Antibody variants against a bacterial Fido domain-containing protein

The target is a bacterial Fido domain-containing protein, or possibly one domain of it: MEDIIFLSVDDVLLLHTDTIEIGCGSYGIRDHSLLDAAVAMPRQQFGGDYLHQDLPGMAASHMFHISQSHPFIYGSKRTAVLSDLVFLSLNGIRELPDPNELERVTLQVAAGEMGKDVSTRWIRNQVSGKK

Its site is mostly helical, with leucines and aspartates side by side and loops alongside. The starting binder is an antibody Fv: VH: QITLKESGPTLVKPTQTLTLTCSFSGFSLDDFFLTVGWIRQPPGKALEWLALIRANDRTFHTTSLKTRLTISKDTSKNQVVLTMTNMDPVDTATYYCAREPRFTVSIEYNPTIWGQGTTVTVSS VL: ELVLTQPPSVSAAPGQKVTISCSGSSSNFGGHGVSWYQQLPGTAPKLLIYDSNKRLSGIPDRFSGSKSGTSATLGITGLQTGDEADYYCGTYDFSERRDVFGGGTELTVL

A model of the two together, with the target as the first chain:
Amino acid sequence: MEDIIFLSVDDVLLLHTDTIEIGCGSYGIRDHSLLDAAVAMPRQQFGGDYLHQDLPGMAASHMFHISQSHPFIYGSKRTAVLSDLVFLSLNGIRELPDPNELERVTLQVAAGEMGKDVSTRWIRNQVSGKK
Amino acid sequence: QITLKESGPTLVKPTQTLTLTCSFSGFSLDDFFLTVGWIRQPPGKALEWLALIRANDRTFHTTSLKTRLTISKDTSKNQVVLTMTNMDPVDTATYYCAREPRFTVSIEYNPTIWGQGTTVTVSS
Amino acid sequence: ELVLTQPPSVSAAPGQKVTISCSGSSSNFGGHGVSWYQQLPGTAPKLLIYDSNKRLSGIPDRFSGSKSGTSATLGITGLQTGDEADYYCGTYDFSERRDVFGGGTELTVL
């Protein structure tokens, strides 16, 4: 994987502002350290190699860590979904996961009902095309 | 070759409504990763952000002028329109439209590009 | 409401170094990326620096940016007479969901 475009903390915050409906909630970070950690996960390396092997794995890392750590007062799950989809799109993936199905997966991850390996495999299958 | 060009009246009387059009080429506002906005600069003074519009028709306006500003787009014509009601001499400024990337990480591929600006004088 | 404060003017001789500060009115400024724009006389602004310290392609490396706490700084080394311009900092106000600009700094090269 070459020249991967990784979302910054500010980019994830921009996505979060889109999840807030007028009059329903307020913009707010519950824990900035959790936000920073979640945003850093997709680019983690060991021995000079990315820990996450491919673009779907990196996108799944966004979704998993944002939804699990709940860094925002409101909208962490919606932000997790958007971060996954935007990351894939920025990096040239055209066949994105269905947003409604990704939201259901994200809800299961947030509830602790689906693990990182299972959710990552699901996302990978969604972007591989047929089968 | 992305271009933006502002057009509209250069002289407006107090209380009148100003309508400015940003005509652009080389990109589409259906692109999720782009926004178009308006900024003004009174003579000898600082830049002031006015409004922006995105592909999903979401609009944002500076709070102090929110009741006076309307921004809309016509994607088929590659145009964005700013309307500002109840003009006053203090609104005399150069008005710029600009295309901005929505995300910082894409700015190298979609750098911010400004129009040349149009000067609007509000005078009786 | 986030307010960005810049000195109204700075000056230095050709070949020297100058810094231009940008201070935010709230702690929210400390966590967010800052952009720097150059506006030459009679022209539209041009982006120099984004995300506080990243130089846009084509901008000479004598322009640099940094940020610490609630303050951001544009540095210009090897000053040239062509650098004479107004310089603006900007950032995104996430609570108000809009861009905010500083008041601008007039750089004079003496």

All structures and binding outcomes here are computed, and none has been checked by experiment. H: and L: mark the binder's heavy and light chains, each numbered sequentially, and unprefixed residues are the target's. Each variant makes one change to the best design so far and is compared with it.

Keep, cut or indifferent: what is the call on L:p.Phe94Asp? In CDR-L3, the phenylalanine rests against the target's Asp10, Leu13, Leu14 and Tyr27.

Prediction: Cut; modelled binding worsens. The variant cannot be placed reliably, so its contacts are unknown. Aspartate probably covers the leucines poorly and may repel Asp10.

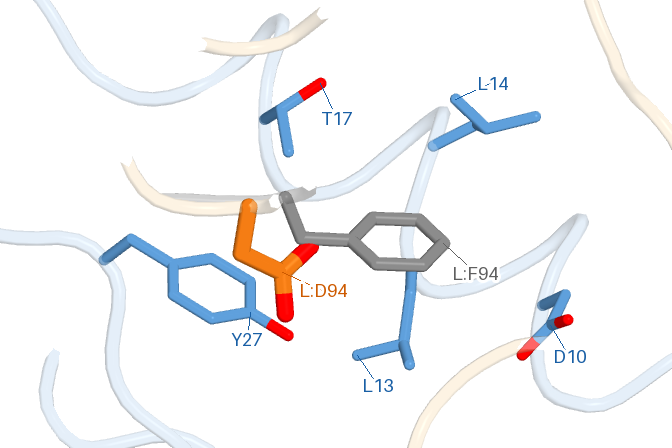
L:p.Phe94Asp is overlaid on the earlier pose, with the old side chain gray, the new one orange and target residues, including Asp10, Leu13 and Leu14, blue. Throughout, dashed lines are the polar contacts of just the one model drawn; a bond that most other predictions lack is treated as absent in the text.

Should I expect H:p.Val105Ser to boost binding? This CDR-H3 valine lies against Ile5, Leu7 and Asp11.

Prediction: Yes, a boost is predicted, and the change is kept. Serine hydrogen-bonds to Asp11 through both backbone and side chain, and neighbouring H:Thr104 gains a bond to it too. A small hydroxyl group seems to suit this carboxylate better than a hydrocarbon does.

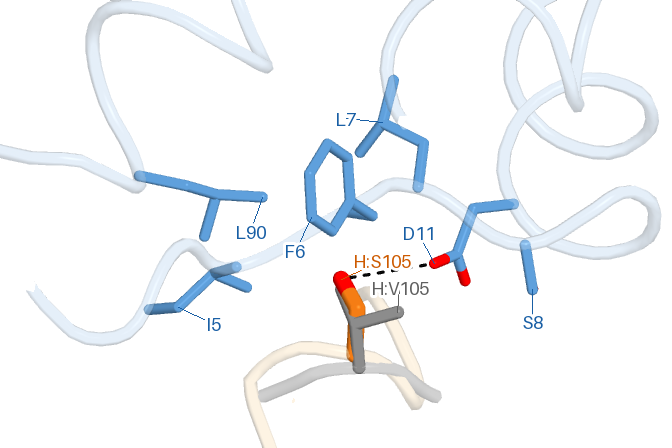
H:p.Val105Ser is shown with target Ile5, Leu7 and Asp11.

Is there any binding benefit from L:p.Phe94Ile? The ring currently covers Asp10, Leu13 and Leu14.

Prediction: None; it is a large predicted liability. No dependable binding arrangement emerges. Hydrophobicity alone appears insufficient, perhaps because a branched side chain cannot stand in for a broad, flat ring.

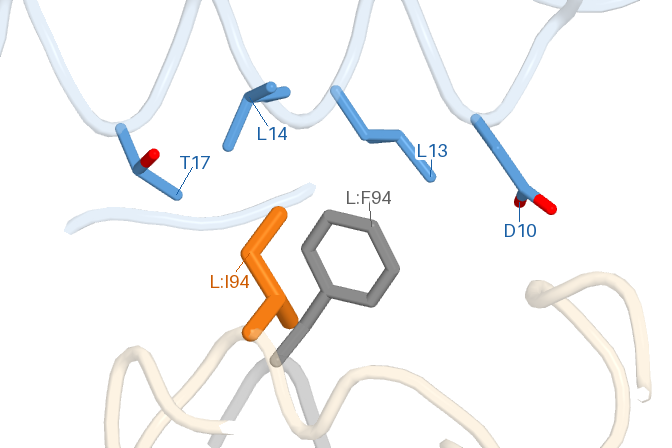
L:p.Phe94Ile is shown with target Asp10, Leu13, Leu14 and Thr17.

What is the call on H:p.Tyr109Lys? The tyrosine, in CDR-H3, leans on Ile5.

Prediction: Keep; computed binding improves, and the change joins H:Ser105. Lysine hydrogen-bonds to the Leu90 backbone, while L:Phe94 gains contact with Thr17. The flexible side chain plausibly helps by bringing its amine to a backbone carbonyl.

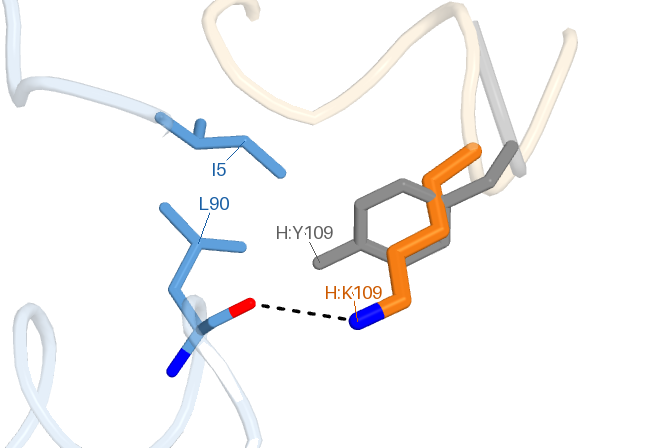
H:p.Tyr109Lys appears with target Ile5 and Leu90.

Should H:p.Phe33Met strengthen binding? This CDR-H1 ring sits against Val86, Ser89 and Leu90.

Prediction: No, expect a decline. Methionine touches the same residues, but H:Thr104 loses a hydrogen bond to Asp11. The rigid ring may support the surrounding interface better than a flexible chain.

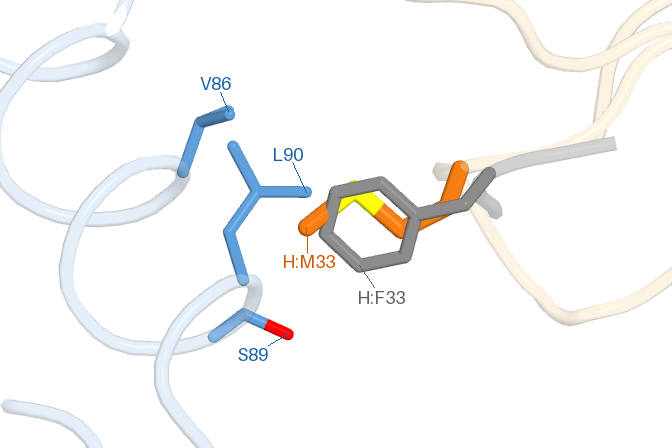
H:p.Phe33Met appears with target Val86, Ser89 and Leu90.

Does L:p.Phe94Val offer any benefit? The phenylalanine now spans Asp10, Leu13, Leu14, Thr17 and Tyr27.

Prediction: None; it is modelled as a liability. Valine retains only Tyr27. H:Phe33 also loses Val86, and L:Arg97 loses its hydrogen bond to the Thr17 backbone. Valine is probably too short to bridge the patch.

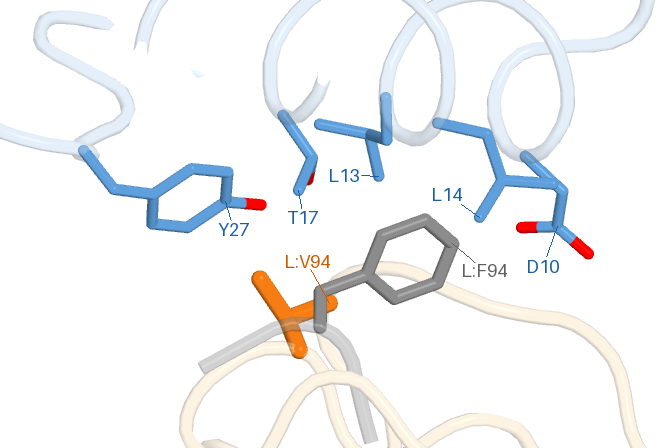
L:p.Phe94Val is drawn with target Leu13, Leu14 and Tyr27.

Keep, cut or indifferent on H:p.Ser106Leu? This CDR-H3 serine only grazes Leu90.

Prediction: Indifferent; predicted binding is about flat, so serine stays. Leucine makes fuller contact with Leu90, but H:Phe33 loses Val86. The gain and loss may cancel.

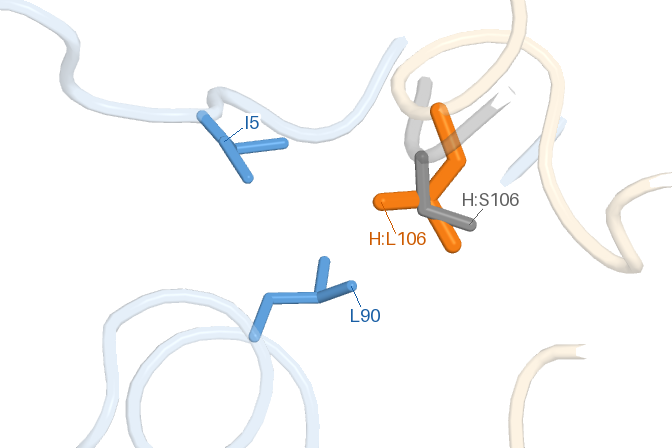
H:p.Ser106Leu is drawn with target Ile5 and Leu90.

Should I expect a boost from H:p.Arg58Tyr? The arginine, in CDR-H2, forms a salt bridge with Asp18.

Prediction: No, expect little change, and arginine stays. Tyrosine merely brushes Asp18 and Glu21, and L:Phe94 loses Thr17. This salt bridge seems dispensable, possibly because other binder arginines also pair with Asp18.

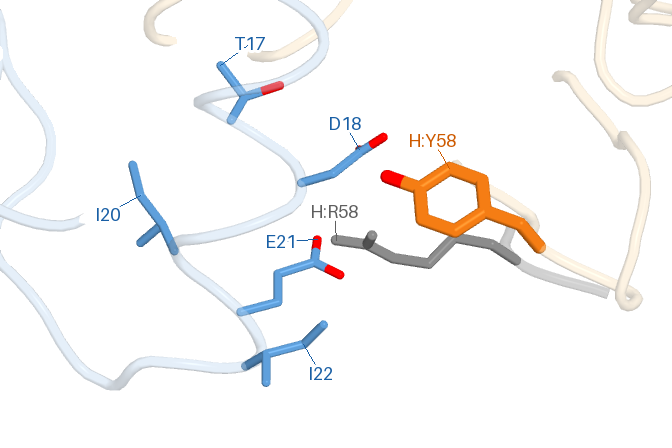
H:p.Arg58Tyr is shown with target Asp18 and Glu21.

Is anything gained from H:p.Arg102Asn? This CDR-H3 arginine also makes a salt bridge with Asp18.

Prediction: No; computed binding suffers. Asparagine gives up the bridge and lies against Leu14. H:Phe32 gains Leu15 and H:Arg58 bonds to the Asp18 backbone, but H:Thr104 loses a hydrogen bond to Asp11. A polar amide is probably a poor partner for the leucine.

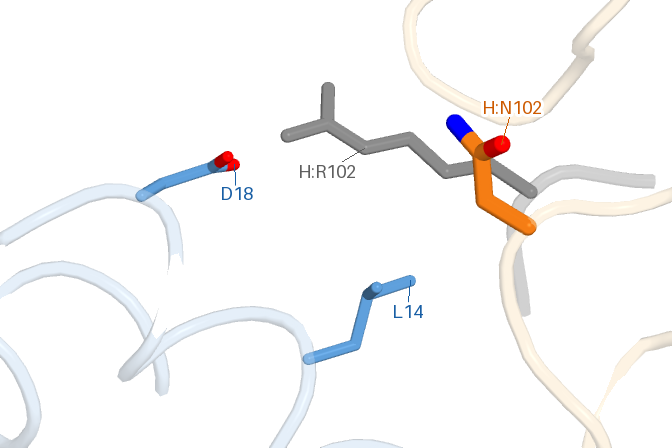
H:p.Arg102Asn is shown with target Leu14 and Asp18.

What is the verdict on H:p.Ser105Arg? The serine holds Asp11 with backbone and side-chain hydrogen bonds.

Prediction: Cut; modelled binding is far worse. Arginine presses against Asp11 and forms a salt bridge, but the serine's bonds are gone, H:Phe103 loses Leu14 and L:Phe94 loses Asp10. Its bulk likely disturbs more than the charge pairing repays.

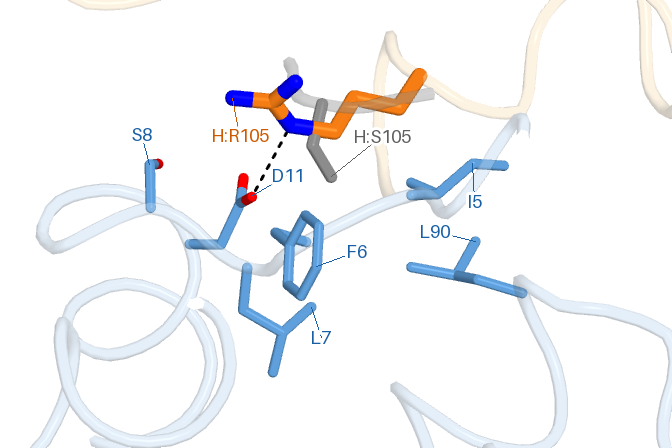
H:p.Ser105Arg appears with target Ile5, Leu7 and Asp11.

Should H:p.Ser106Phe improve binding? The serine has only glancing contact with Leu90.

Prediction: No, a decline is expected. The ring settles on Leu90, while H:Thr104 loses a hydrogen bond to Asp11. So large a group may shift the loop, at a cost leucine avoids.

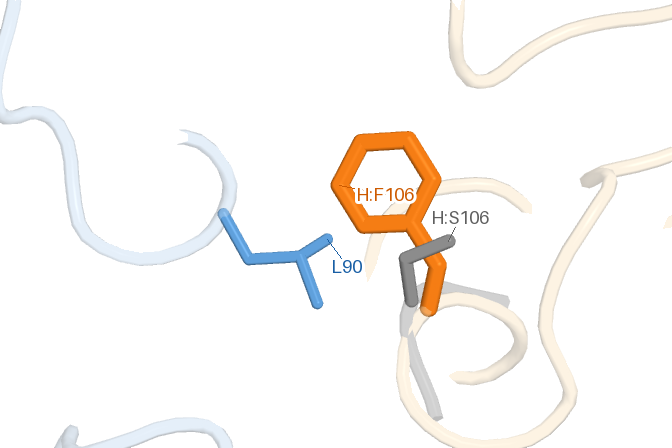
H:p.Ser106Phe appears with target Leu90.

Any binding benefit from H:p.Ser105Asn? The residue replaced is again the serine bonded to Asp11.

Prediction: None; the predicted loss is large. Asparagine bonds to the Phe6 backbone instead of Asp11. H:Phe33 loses Val86, and L:Arg97 its bond to the Thr17 backbone. Polarity alone seems inadequate without serine's short reach.

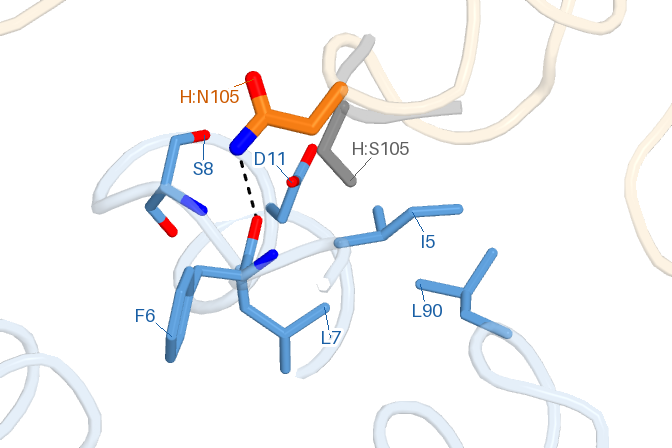
H:p.Ser105Asn is drawn with target Phe6 and Asp11.

Keep, cut or indifferent on H:p.Arg102Leu? The arginine pairs with Asp18.

Prediction: Keep; computed binding improves, and the change joins H:Ser105 and H:Lys109. Leucine rests on Leu14, although H:Phe32 and H:Phe33 lose Val86 and L:Arg97 loses its bond to the Thr17 backbone. Since asparagine also reaches Leu14 yet fares worse, the gain probably comes from matching one nonpolar surface with another.

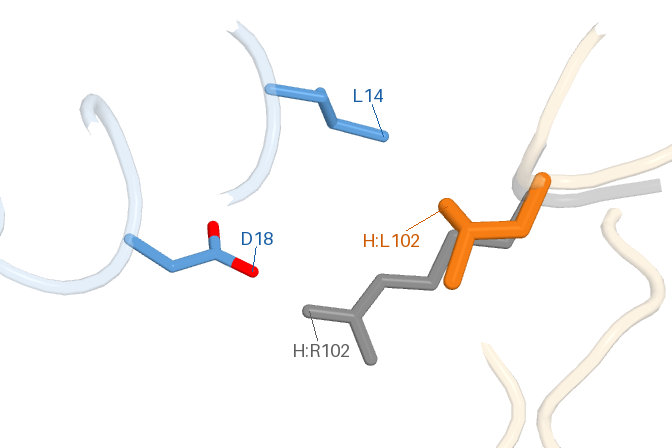
H:p.Arg102Leu is drawn with target Leu14 and Asp18.

Should I expect H:p.Thr112Pro to boost binding? This CDR-H3 threonine has no consistent contact with the target.

Prediction: No, expect about the same, and threonine stays. Proline makes no lasting contact either. H:Phe32 regains Val86 and H:Thr104 gains a hydrogen bond to Ser8, but the contacts do not explain why no benefit follows.

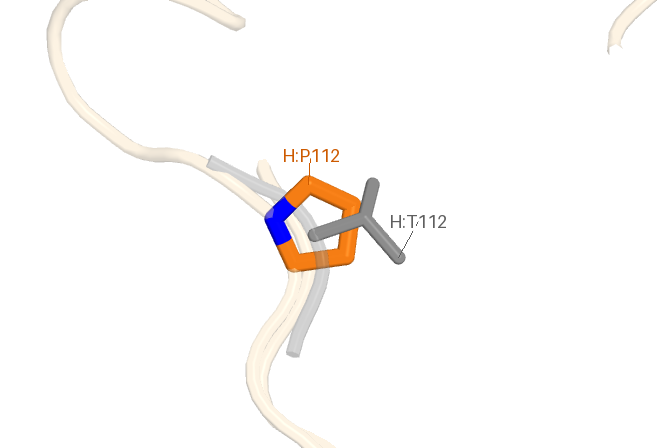
H:p.Thr112Pro is shown with no target residue near enough to draw.

The best design overall carries H:p.Val105Ser, H:p.Tyr109Lys and H:p.Arg102Leu. Its predicted binding is far better than that of the start, with moderate confidence in the modelled interface. Its sequence is: VH: QITLKESGPTLVKPTQTLTLTCSFSGFSLDDFFLTVGWIRQPPGKALEWLALIRANDRTFHTTSLKTRLTISKDTSKNQVVLTMTNMDPVDTATYYCAREPLFTSSIEKNPTIWGQGTTVTVSS VL: ELVLTQPPSVSAAPGQKVTISCSGSSSNFGGHGVSWYQQLPGTAPKLLIYDSNKRLSGIPDRFSGSKSGTSATLGITGLQTGDEADYYCGTYDFSERRDVFGGGTELTVL

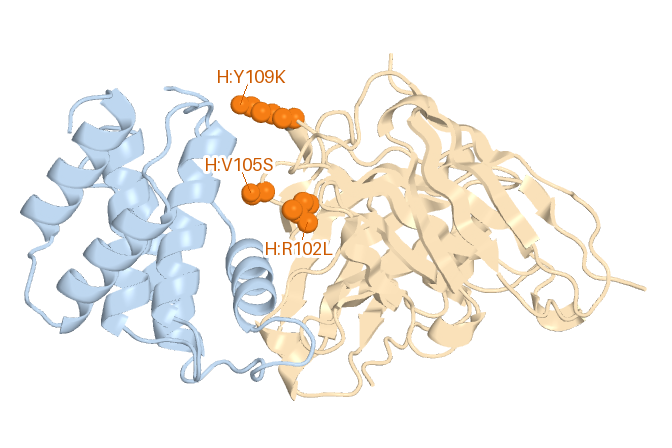
The final complex has the target in pale blue, the binder in pale orange and the changed side chains as orange spheres.

What does this target want from a binder?

The predictions favor nonpolar cover around Leu14, supplied by L:Phe94, L:Tyr92, H:Phe103 and H:Leu102, with H:Phe33 over Ser89 and Leu90. At Asp11 they favor short hydrogen-bond donors, H:Thr104 and H:Ser105. Arginines H:Arg54, H:Arg58 and L:Arg97 pair with Asp18, though not every bridge there appears necessary. Lysine is preferred to tyrosine at H:109, but it ends up against Ile5, so its bond to Leu90 is an uncertain explanation.

They argue against acidic or branched aliphatic replacements for L:Phe94, methionine at H:33, longer side chains at H:105, an amide at H:102 and a bulky ring at H:106. A new contact is best judged alongside what it displaces, especially the hydrogen bonds to Asp11.